The starting design was an antibody Fv set against a largely helical face of the pEK499-p136 HEPN domain-containing protein from Mesorhizobium. Nothing was assayed, and all structures and effects on binding are computed predictions.

Target: MGDESAPEPNMRDLMAPVAYVLLHWGWLEEEVRARIKAIEPDRQLSEQSVWVHWREVEPGACQRIRTNIEMLVDVRNCLAHGLCGANADPRSGNEPHVVCHAGASQRHFNISELEQVADALHVARNAVRDGRI

Starting design: VH: QITLKESGPTLVKPTQTLTLTCTFSGFSLSTRGVGVSWIRQPPGKALEWLASILIFDITVNNPSLKSRLTVTKDTSKNQVVLTMTNMDPVDTATYYCARVGVSRPSYSLKIIWGQGTLVTVSS VL: DIQMTQSPSSLSTSVGDRVTITCRASQDVSKFLAWYQQKPGKAPKLLIYAANTLQSGVASRFSGSGSGTDFTFTISSLQPEDVATYFCQQYNYGPWTFGQGTKLEIK

Here is the predicted structure of the unmutated complex.
């Protein structure tokens, strides 16, 4: 091989962006937690999600962010709660992809789609962090 | 073989609205996971990112231009459309569309540029 | 916004010379740094991404290095077809930002 081209994507190349989606979701929630603490430092954040707390503390900002990321939340929930398959076999005739249950149906996500979801969550995280809510 | 081509007016008067269309050949915009960006370059100056349309038609606009920009996607025509309001002579530039993908774990960037179209804003 | 500052703004040198162009980011952009070549009237051509990874189909005389804020682009042996403007781009944080370019000419 004289070409320095990357090898075919493997299972690690597929699962990395899955993990990155989950990680960017976590970072977004940490920014929301920081914002709640800045407004109400004594608020106890146990027992409920930071989104429930944020709706109570700053309902307008919470609604604007949730509306903007609604479809990303659906993907993250699929991955976190419904992930049921992964295929990175080049002999299958398909691009590497994961399979998730979404109620009674299945959804598929390839590497490019997962990377774009993670990038969009990164954008949302920056909006919360920088106060551009 | 994937190609992108920008089309629209080459001369626009101040205060008018610019509409540019990016037409894709060699792949379908109905393919999920396709990100498209609009980028401009004033003559002799640095490139400036304008806006992107991402998965699920989520749009991100450059904050300095946010209220002036709208990006939409028409998968039936295989097109992405940029609308920019209240044009001014400082907006004279070559406008590009690009198919862009970023993979954060590997730091990778995949990009396919259109040819570009020069838009001149003058009286 | 993250500013990308290139040096030098222009460079005139001879075929076969080693060319070095630097790019400094105003904030840490990790390895999310690309280098482009642009010839007059043409769209930019991606040469390097991830700071040091050569794009497929790009000649091996082109290379990049750096991470964080300081980046270097090198042409090991300048060829006549390398006359162009070269610029960097960070793609870690929106809005993506580009260097102003280095115009490269042959004496």
């Amino acid at each position: 091989m004289g070409d320095e081209s990357a090898p075919e994507p493997n299972m690690r190349d597929l699962m990395a962006p899955v993990a990155y989606v989950l990680l960017h979701w976590g970072w977004l929630e940490e920014e929301v937690r920081a914002r709640i603490k800045a407004i109400e430092p004594d608020r106890q954040l146990s027992e409920q999600s930071v989104w429930v707390h944020w709706r109570e503390v700053e309902p307008g900002a919470c609604q604007r962010i949730r509306t903007n990321i609604e479809m990303l939340v659906d993907v993250r929930n699929c991955l976190a709660h419904g992930l049921c398959g992964a295929n990175a076999d080049p002999r299958s005739g398909n691009e590497p992809h994961v399979v998730c249950h979404a109620g009674a149906s299945q959804r598929h996500f390839n590497i490019s789609e997962l990377e774009q979801v993670a990038d969009a969550l990164h954008v949302a995280r920056n909006a919360v962090r920088d106060g551009r809510i | 073989q994937i190609t992108l081509k920008e089309s629209g007016p080459t001369l626009v008067k101040p205060t008018q609205t610019l509409t540019l269309t990016c037409t894709f050949s060699g792949f379908s915009l109905s393919t999920r996971g396709v990100g498209v960006s609009w980028i401009r370059q004033p003559p002799g100056k640095a490139l400036e990112w304008l806006a992107s349309i991402l998965i699920f038609d989520i749009t991100v606009n450059n904050p300095s231009l946010k209220s002036r920009l709208t990006v939409t996607k028409d998968t039936s025509k295989n097109q992405v459309v940029l609308t920019m309001t209240n044009m001014d002579p400082v907006d004279t530039a070559t406008y590009y569309c690009a198919r862009v993908g970023v993979s954060r774990p590997s730091y990778s960037l995949k990009i396919i540029w259109g040819q570009g179209t020069l838009v001149t804003v003058s009286s | 916004d993250i500013q990308m500052t290139q040096s030098p703004s222009s460079l005139s040198t001879s075929v076969g010379d080693r060319v070095t162009i630097t790019c400094r980011a105003s904030q840490d952009v990790s390895k999310f740094l690309a280098w482009y070549q642009q010839k007059p009237g043409k769209a930019p051509k991606l040469l390097i991404y991830a700071a040091n990874t050569l794009q497929s189909g790009v000649a091996s005389r082109f290379s990049g290095s750096g991470s964080g804020t300081d980046f270097t682009f090198t042409i090991s042996s300048l060829q006549p077809e390398d006359v162009a403007t070269y610029f960097c781009q960070q793609y870690n944080y929106g809005p993506w930002t580009f260097g102003q370019g280095t115009k490269l000419e042959i004496k």

Binder residues are marked HC (heavy chain) or LC (light chain) and numbered sequentially along each chain; unmarked residues belong to the target. In CDR-H2, HC Phe56 rested on a hydrophobic patch of Met71, Leu72 and Val75, while HC Ile55 lay along Glu113, Gln116 and Val117. HC Arg32 paired with Glu113, HC Arg104 paired with Asp119, and HC Ser103 hydrogen-bonded to Glu115. CDR-L3 met His122. Each variant was compared with its parent, the best design up to that point.

The first variant, HC Arg32Asn + Gly33Ser + Val100Ile + Arg104Glu, ranked far worse. It removed both salt-bridging arginines and put a carboxylate where Asp119 had found a positive partner. Lost charge complementarity is a plausible cause, but the variant could not be placed reliably on the target.

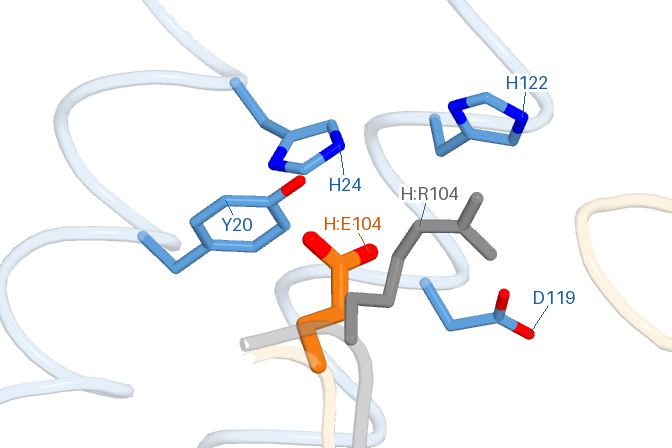
HC Arg104Glu laid onto the parent's pose near Tyr20, His24, Asp119 and His122, with the old side chain gray, the new one orange and target residues blue. These views use one predicted model apiece and draw its polar contacts as dashes; only those that persist from model to model count as bonds in the text.

HC Arg104Ser alone was predicted to be harmful. Serine has neither the charge to pair with Asp119 nor the length that let arginine lie against His122. Again, the binding geometry was uncertain.

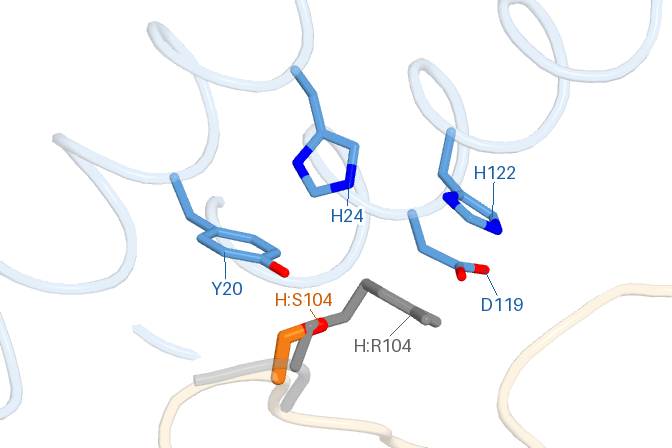
HC Arg104Ser laid onto the parent's pose, with Tyr20, His24, Asp119 and His122.

HC Ser103Thr was far superior by the score and became the parent. The hydrogen bond to Glu115 disappeared, and threonine only grazed that residue and Ile111, so local contacts do not explain the gain. Small adjustments elsewhere may have contributed: HC Arg32 reached His108, HC Ile58 met Ala120 and HC Pro63 met Arg132, although HC Gly33 lost its bond to Ser112.

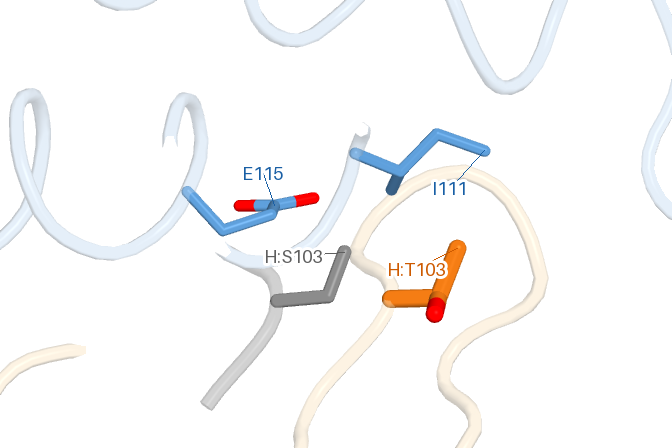
HC Ser103Thr beside Ile111 and Glu115.

For HC Val102Ile + Thr103Ser + Pro105Phe + LC Gly94Tyr, the predicted effect was positive, and all four replacements were carried forward. In a shifted pose, the restored serine regained its bond to Glu115. HC Phe105 lay on Ala16 and Tyr20, whereas proline had met Asp13 and Ala16. LC Tyr94 hydrogen-bonded to Asp119 and leaned on Val123, where glycine had offered little. The aromatic rings probably filled unused space, though no single replacement can be credited.

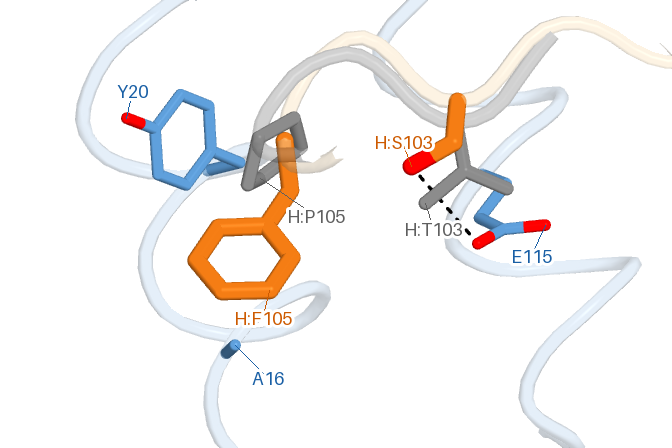
HC Pro105Phe and Thr103Ser near Ala16, Tyr20 and Glu115, with the old binder laid onto the new pose.

HC Val34Leu was predicted to be harmless but no improvement, and it was not kept. Both side chains merely brushed Gln116, so the added carbon apparently found nothing to engage.

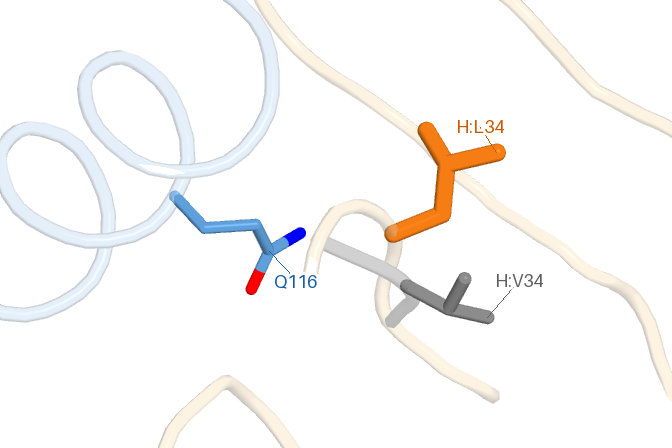
HC Val34Leu next to Gln116.

HC Val60Ala + Gly101Tyr + Ile102Val + Phe105Leu ranked about level with the parent, which stayed. The tyrosine spread over Ser112, Glu115 and Gln116, HC Val102 made a backbone hydrogen bond to Gln116, and leucine still covered Ala16 and Tyr20. However, alanine scarcely reached Val123, and HC Ile55 lost its backbone bond to Gln116. Gains and losses may have cancelled.

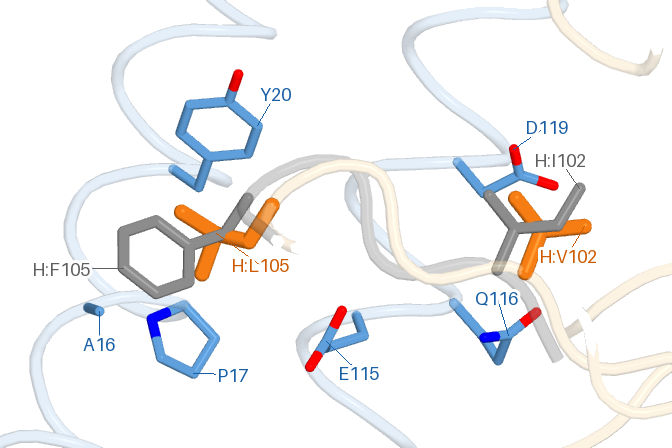
HC Phe105Leu and Ile102Val with Ala16, Pro17, Tyr20, Glu115, Gln116 and Asp119.

HC Ile58Leu + Ser103Asn + Arg104Asp + Phe105Tyr was predicted to destabilize the complex greatly. Asparagine and tyrosine largely preserved their predecessors' contacts, and leucine moved from Leu72 to Ala120. Aspartate hydrogen-bonded to His24 but gave up the arginine's salt bridge to Asp119 and its bond to His122. Reversing a charge beside acidic target residues was the likeliest liability.

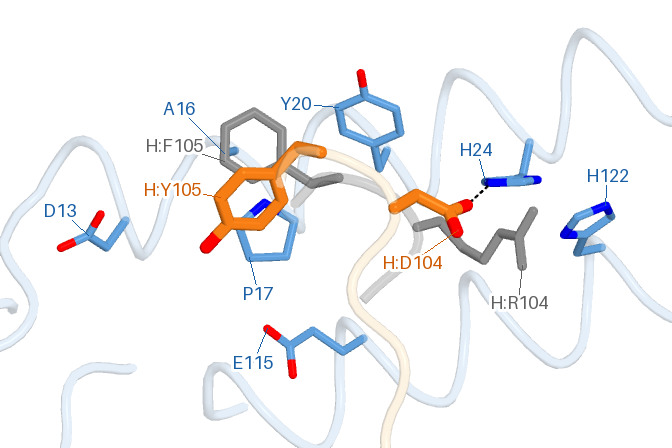
HC Arg104Asp and Phe105Tyr among Ala16, Pro17, Tyr20, His24 and His122.

HC Ser103Gly + Arg104Asn + LC Tyr93Pro + Tyr94Leu was far inferior by the score. The replaced residues lost their bonds to Glu115, Asp119 and His122, and asparagine found no lasting partner. The pose shifted, taking CDR-L3 toward Thr67 and HC Phe105 off Ala16 and Tyr20. Together, the removed side chains seem to have held the binder in register.

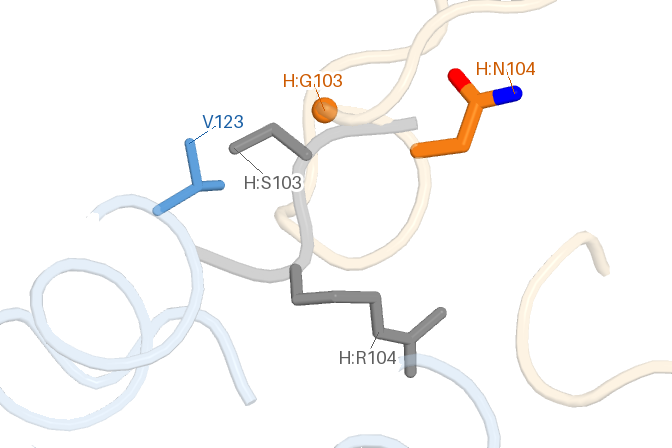
HC Arg104Asn and Ser103Gly with Val123, the old binder laid onto the new pose.

HC Gly33Ser was predicted to be helpful and was adopted. In the parent, glycine had only skimmed the target, whereas serine made a backbone hydrogen bond to Gln116. HC Leu54 also gained Val123, while HC Ile55 lost its contact with Glu113 and its own bond to Gln116. Being less flexible than glycine, serine may have steadied the loop.

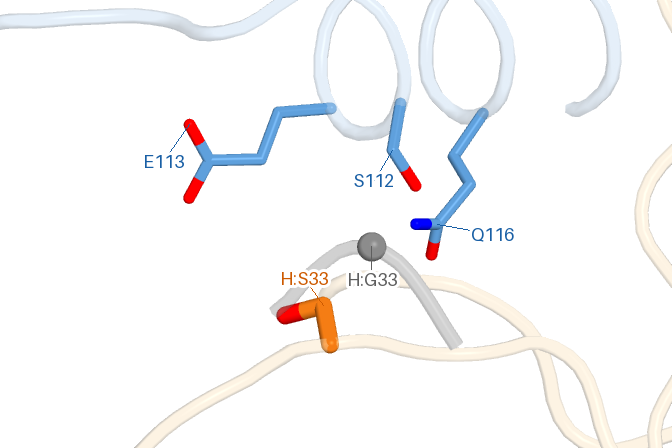
HC Gly33Ser beside Ser112, Glu113 and Gln116.

The predicted effect of HC Phe56Met + Ile102Arg + Arg104Ser + Phe105Leu was strongly negative. Methionine still occupied the hydrophobic patch, and leucine kept Tyr20 but not Ala16. HC Arg102 took over the salt bridge to Asp119, while HC Ser104 made no persistent contact. The ion pair alone apparently could not substitute for the fit of HC Arg104 against His24, Ala118 and His122.

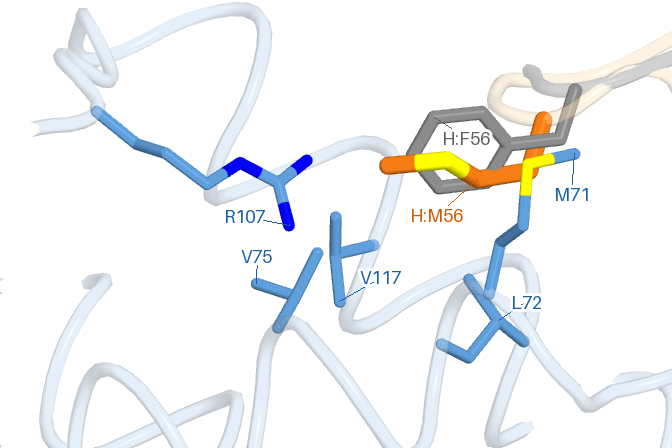
HC Phe56Met with Met71, Leu72, Val75, Arg107 and Val117.

HC Val34His + Phe56Val + LC Asn92Ile + Tyr93Thr ranked far worse. Two aromatic residues shrank, one from the Met71 patch and one from Asn126 and Arg129. Less surface may have been buried, but without a dependable pose the cause remained open.

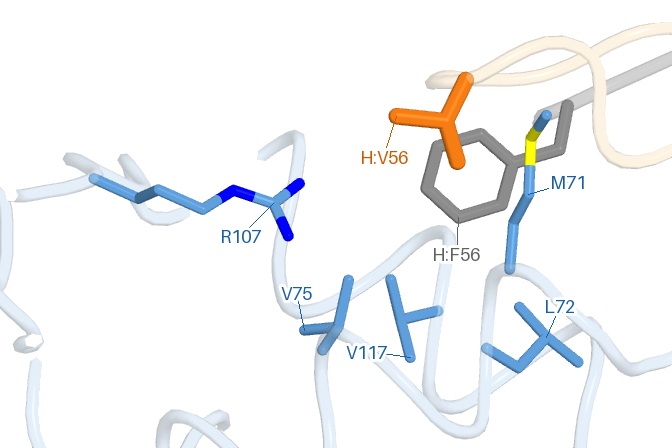
HC Phe56Val with Met71, Leu72, Val75, Arg107 and Val117.

HC Val34Thr + Ile58Leu + Ile102Thr + LC Asn92Tyr was inferior by the score. The backbone bonds at HC position 34 and LC position 92 survived, and leucine exchanged Leu72 for Asn68, Ala120 and Val123. HC Thr102 bonded to Asp119, and HC Arg32 gained contacts. These additions perhaps failed to repay the bonds lost between HC Ser33 and Gln116 and between LC Tyr94 and Asp119.

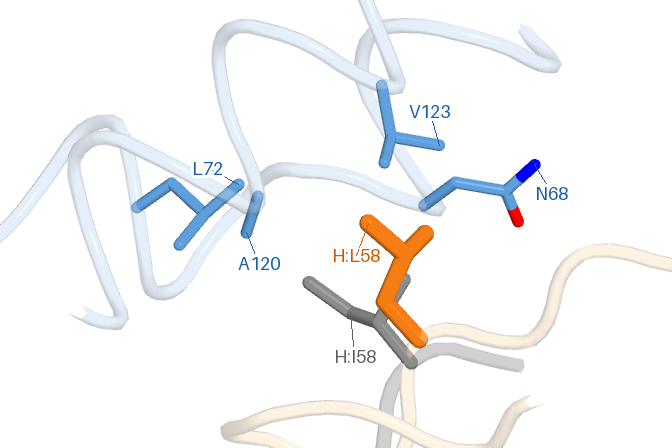
HC Ile58Leu among Asn68, Leu72, Ala120 and Val123.

HC Ile55Tyr was predicted to destabilize the complex. Tyrosine kept Gln116 and Val117 and added a hydrogen bond to Glu113, but HC Val34 lost its backbone bond to Gln116 and HC Leu54 left Ala120. The larger ring probably made room at its neighbors' expense.

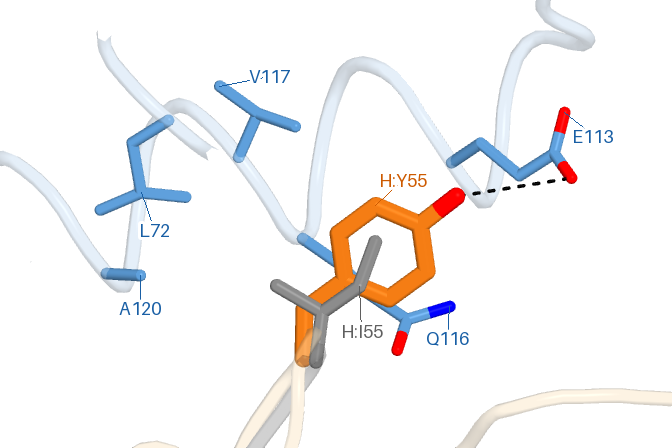
HC Ile55Tyr with Leu72, Glu113, Gln116, Val117 and Ala120.

HC Ile58Tyr + Ser103Lys + Phe105Lys + LC Tyr93Asn ranked worse. Tyrosine added Ala120 and Val123 to the Leu72 contact, and asparagine bonded to Asn126. However, HC Lys103 lost the hydrogen bond to Glu115 without forming a salt bridge, HC Lys105 kept only Tyr20, and LC Tyr94 no longer bonded to Asp119. Positive charge without a well-placed partner seemed to offer little.

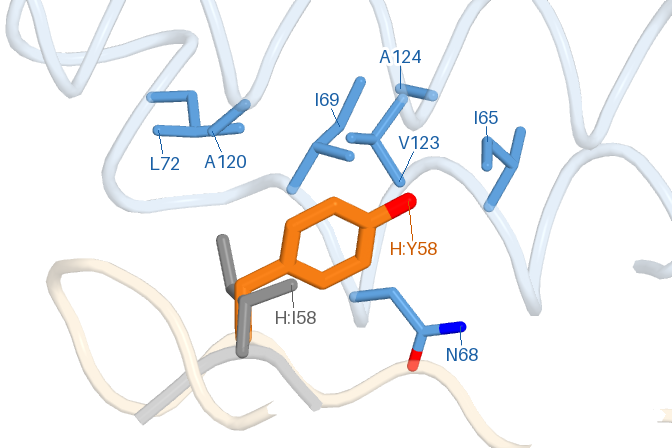
HC Ile58Tyr among Asn68, Leu72, Ala120 and Val123.

The best design carried HC Gly33Ser + Val102Ile + Pro105Phe + LC Gly94Tyr. It ranked far better than the start, and its interface was predicted with confidence.

Final design: VH: QITLKESGPTLVKPTQTLTLTCTFSGFSLSTRSVGVSWIRQPPGKALEWLASILIFDITVNNPSLKSRLTVTKDTSKNQVVLTMTNMDPVDTATYYCARVGISRFSYSLKIIWGQGTLVTVSS VL: DIQMTQSPSSLSTSVGDRVTITCRASQDVSKFLAWYQQKPGKAPKLLIYAANTLQSGVASRFSGSGSGTDFTFTISSLQPEDVATYFCQQYNYYPWTFGQGTKLEIK

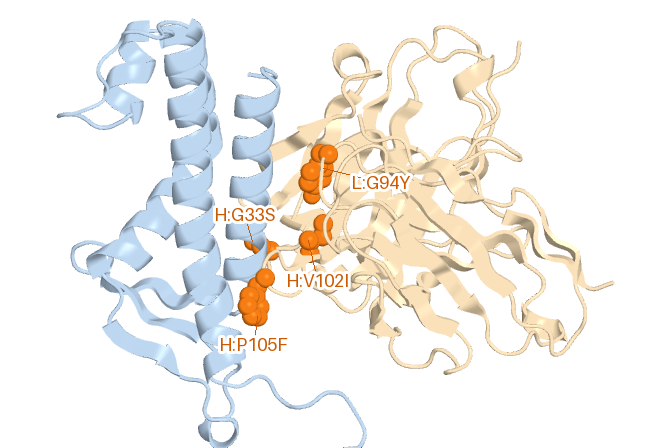
The final complex, with the target pale blue, the binder pale orange and side chains that differ from the start as orange spheres.

The predictions favor a binder that follows the target helix from Glu115 to Val123, with arginine at HC position 104 supplying both a charge for Asp119 and a long side chain for His24, Ala118 and His122. Every variant lacking it ranked worse. Around it, they favor a small hydroxyl residue at HC 103, serine at HC 33 with backbone bonding to Gln116, and, on evidence from combined replacements, a hydrophobic side chain at HC 105 over Ala16 and Tyr20 and tyrosine at LC 94. CDR-H2 appears best left hydrophobic, with HC Phe56 and Ile58 on the patch around Leu72. The predictions argue against acidic or short residues at HC 104, a bulky ring at HC 55, and new contacts that cost LC Tyr94 its bond to Asp119.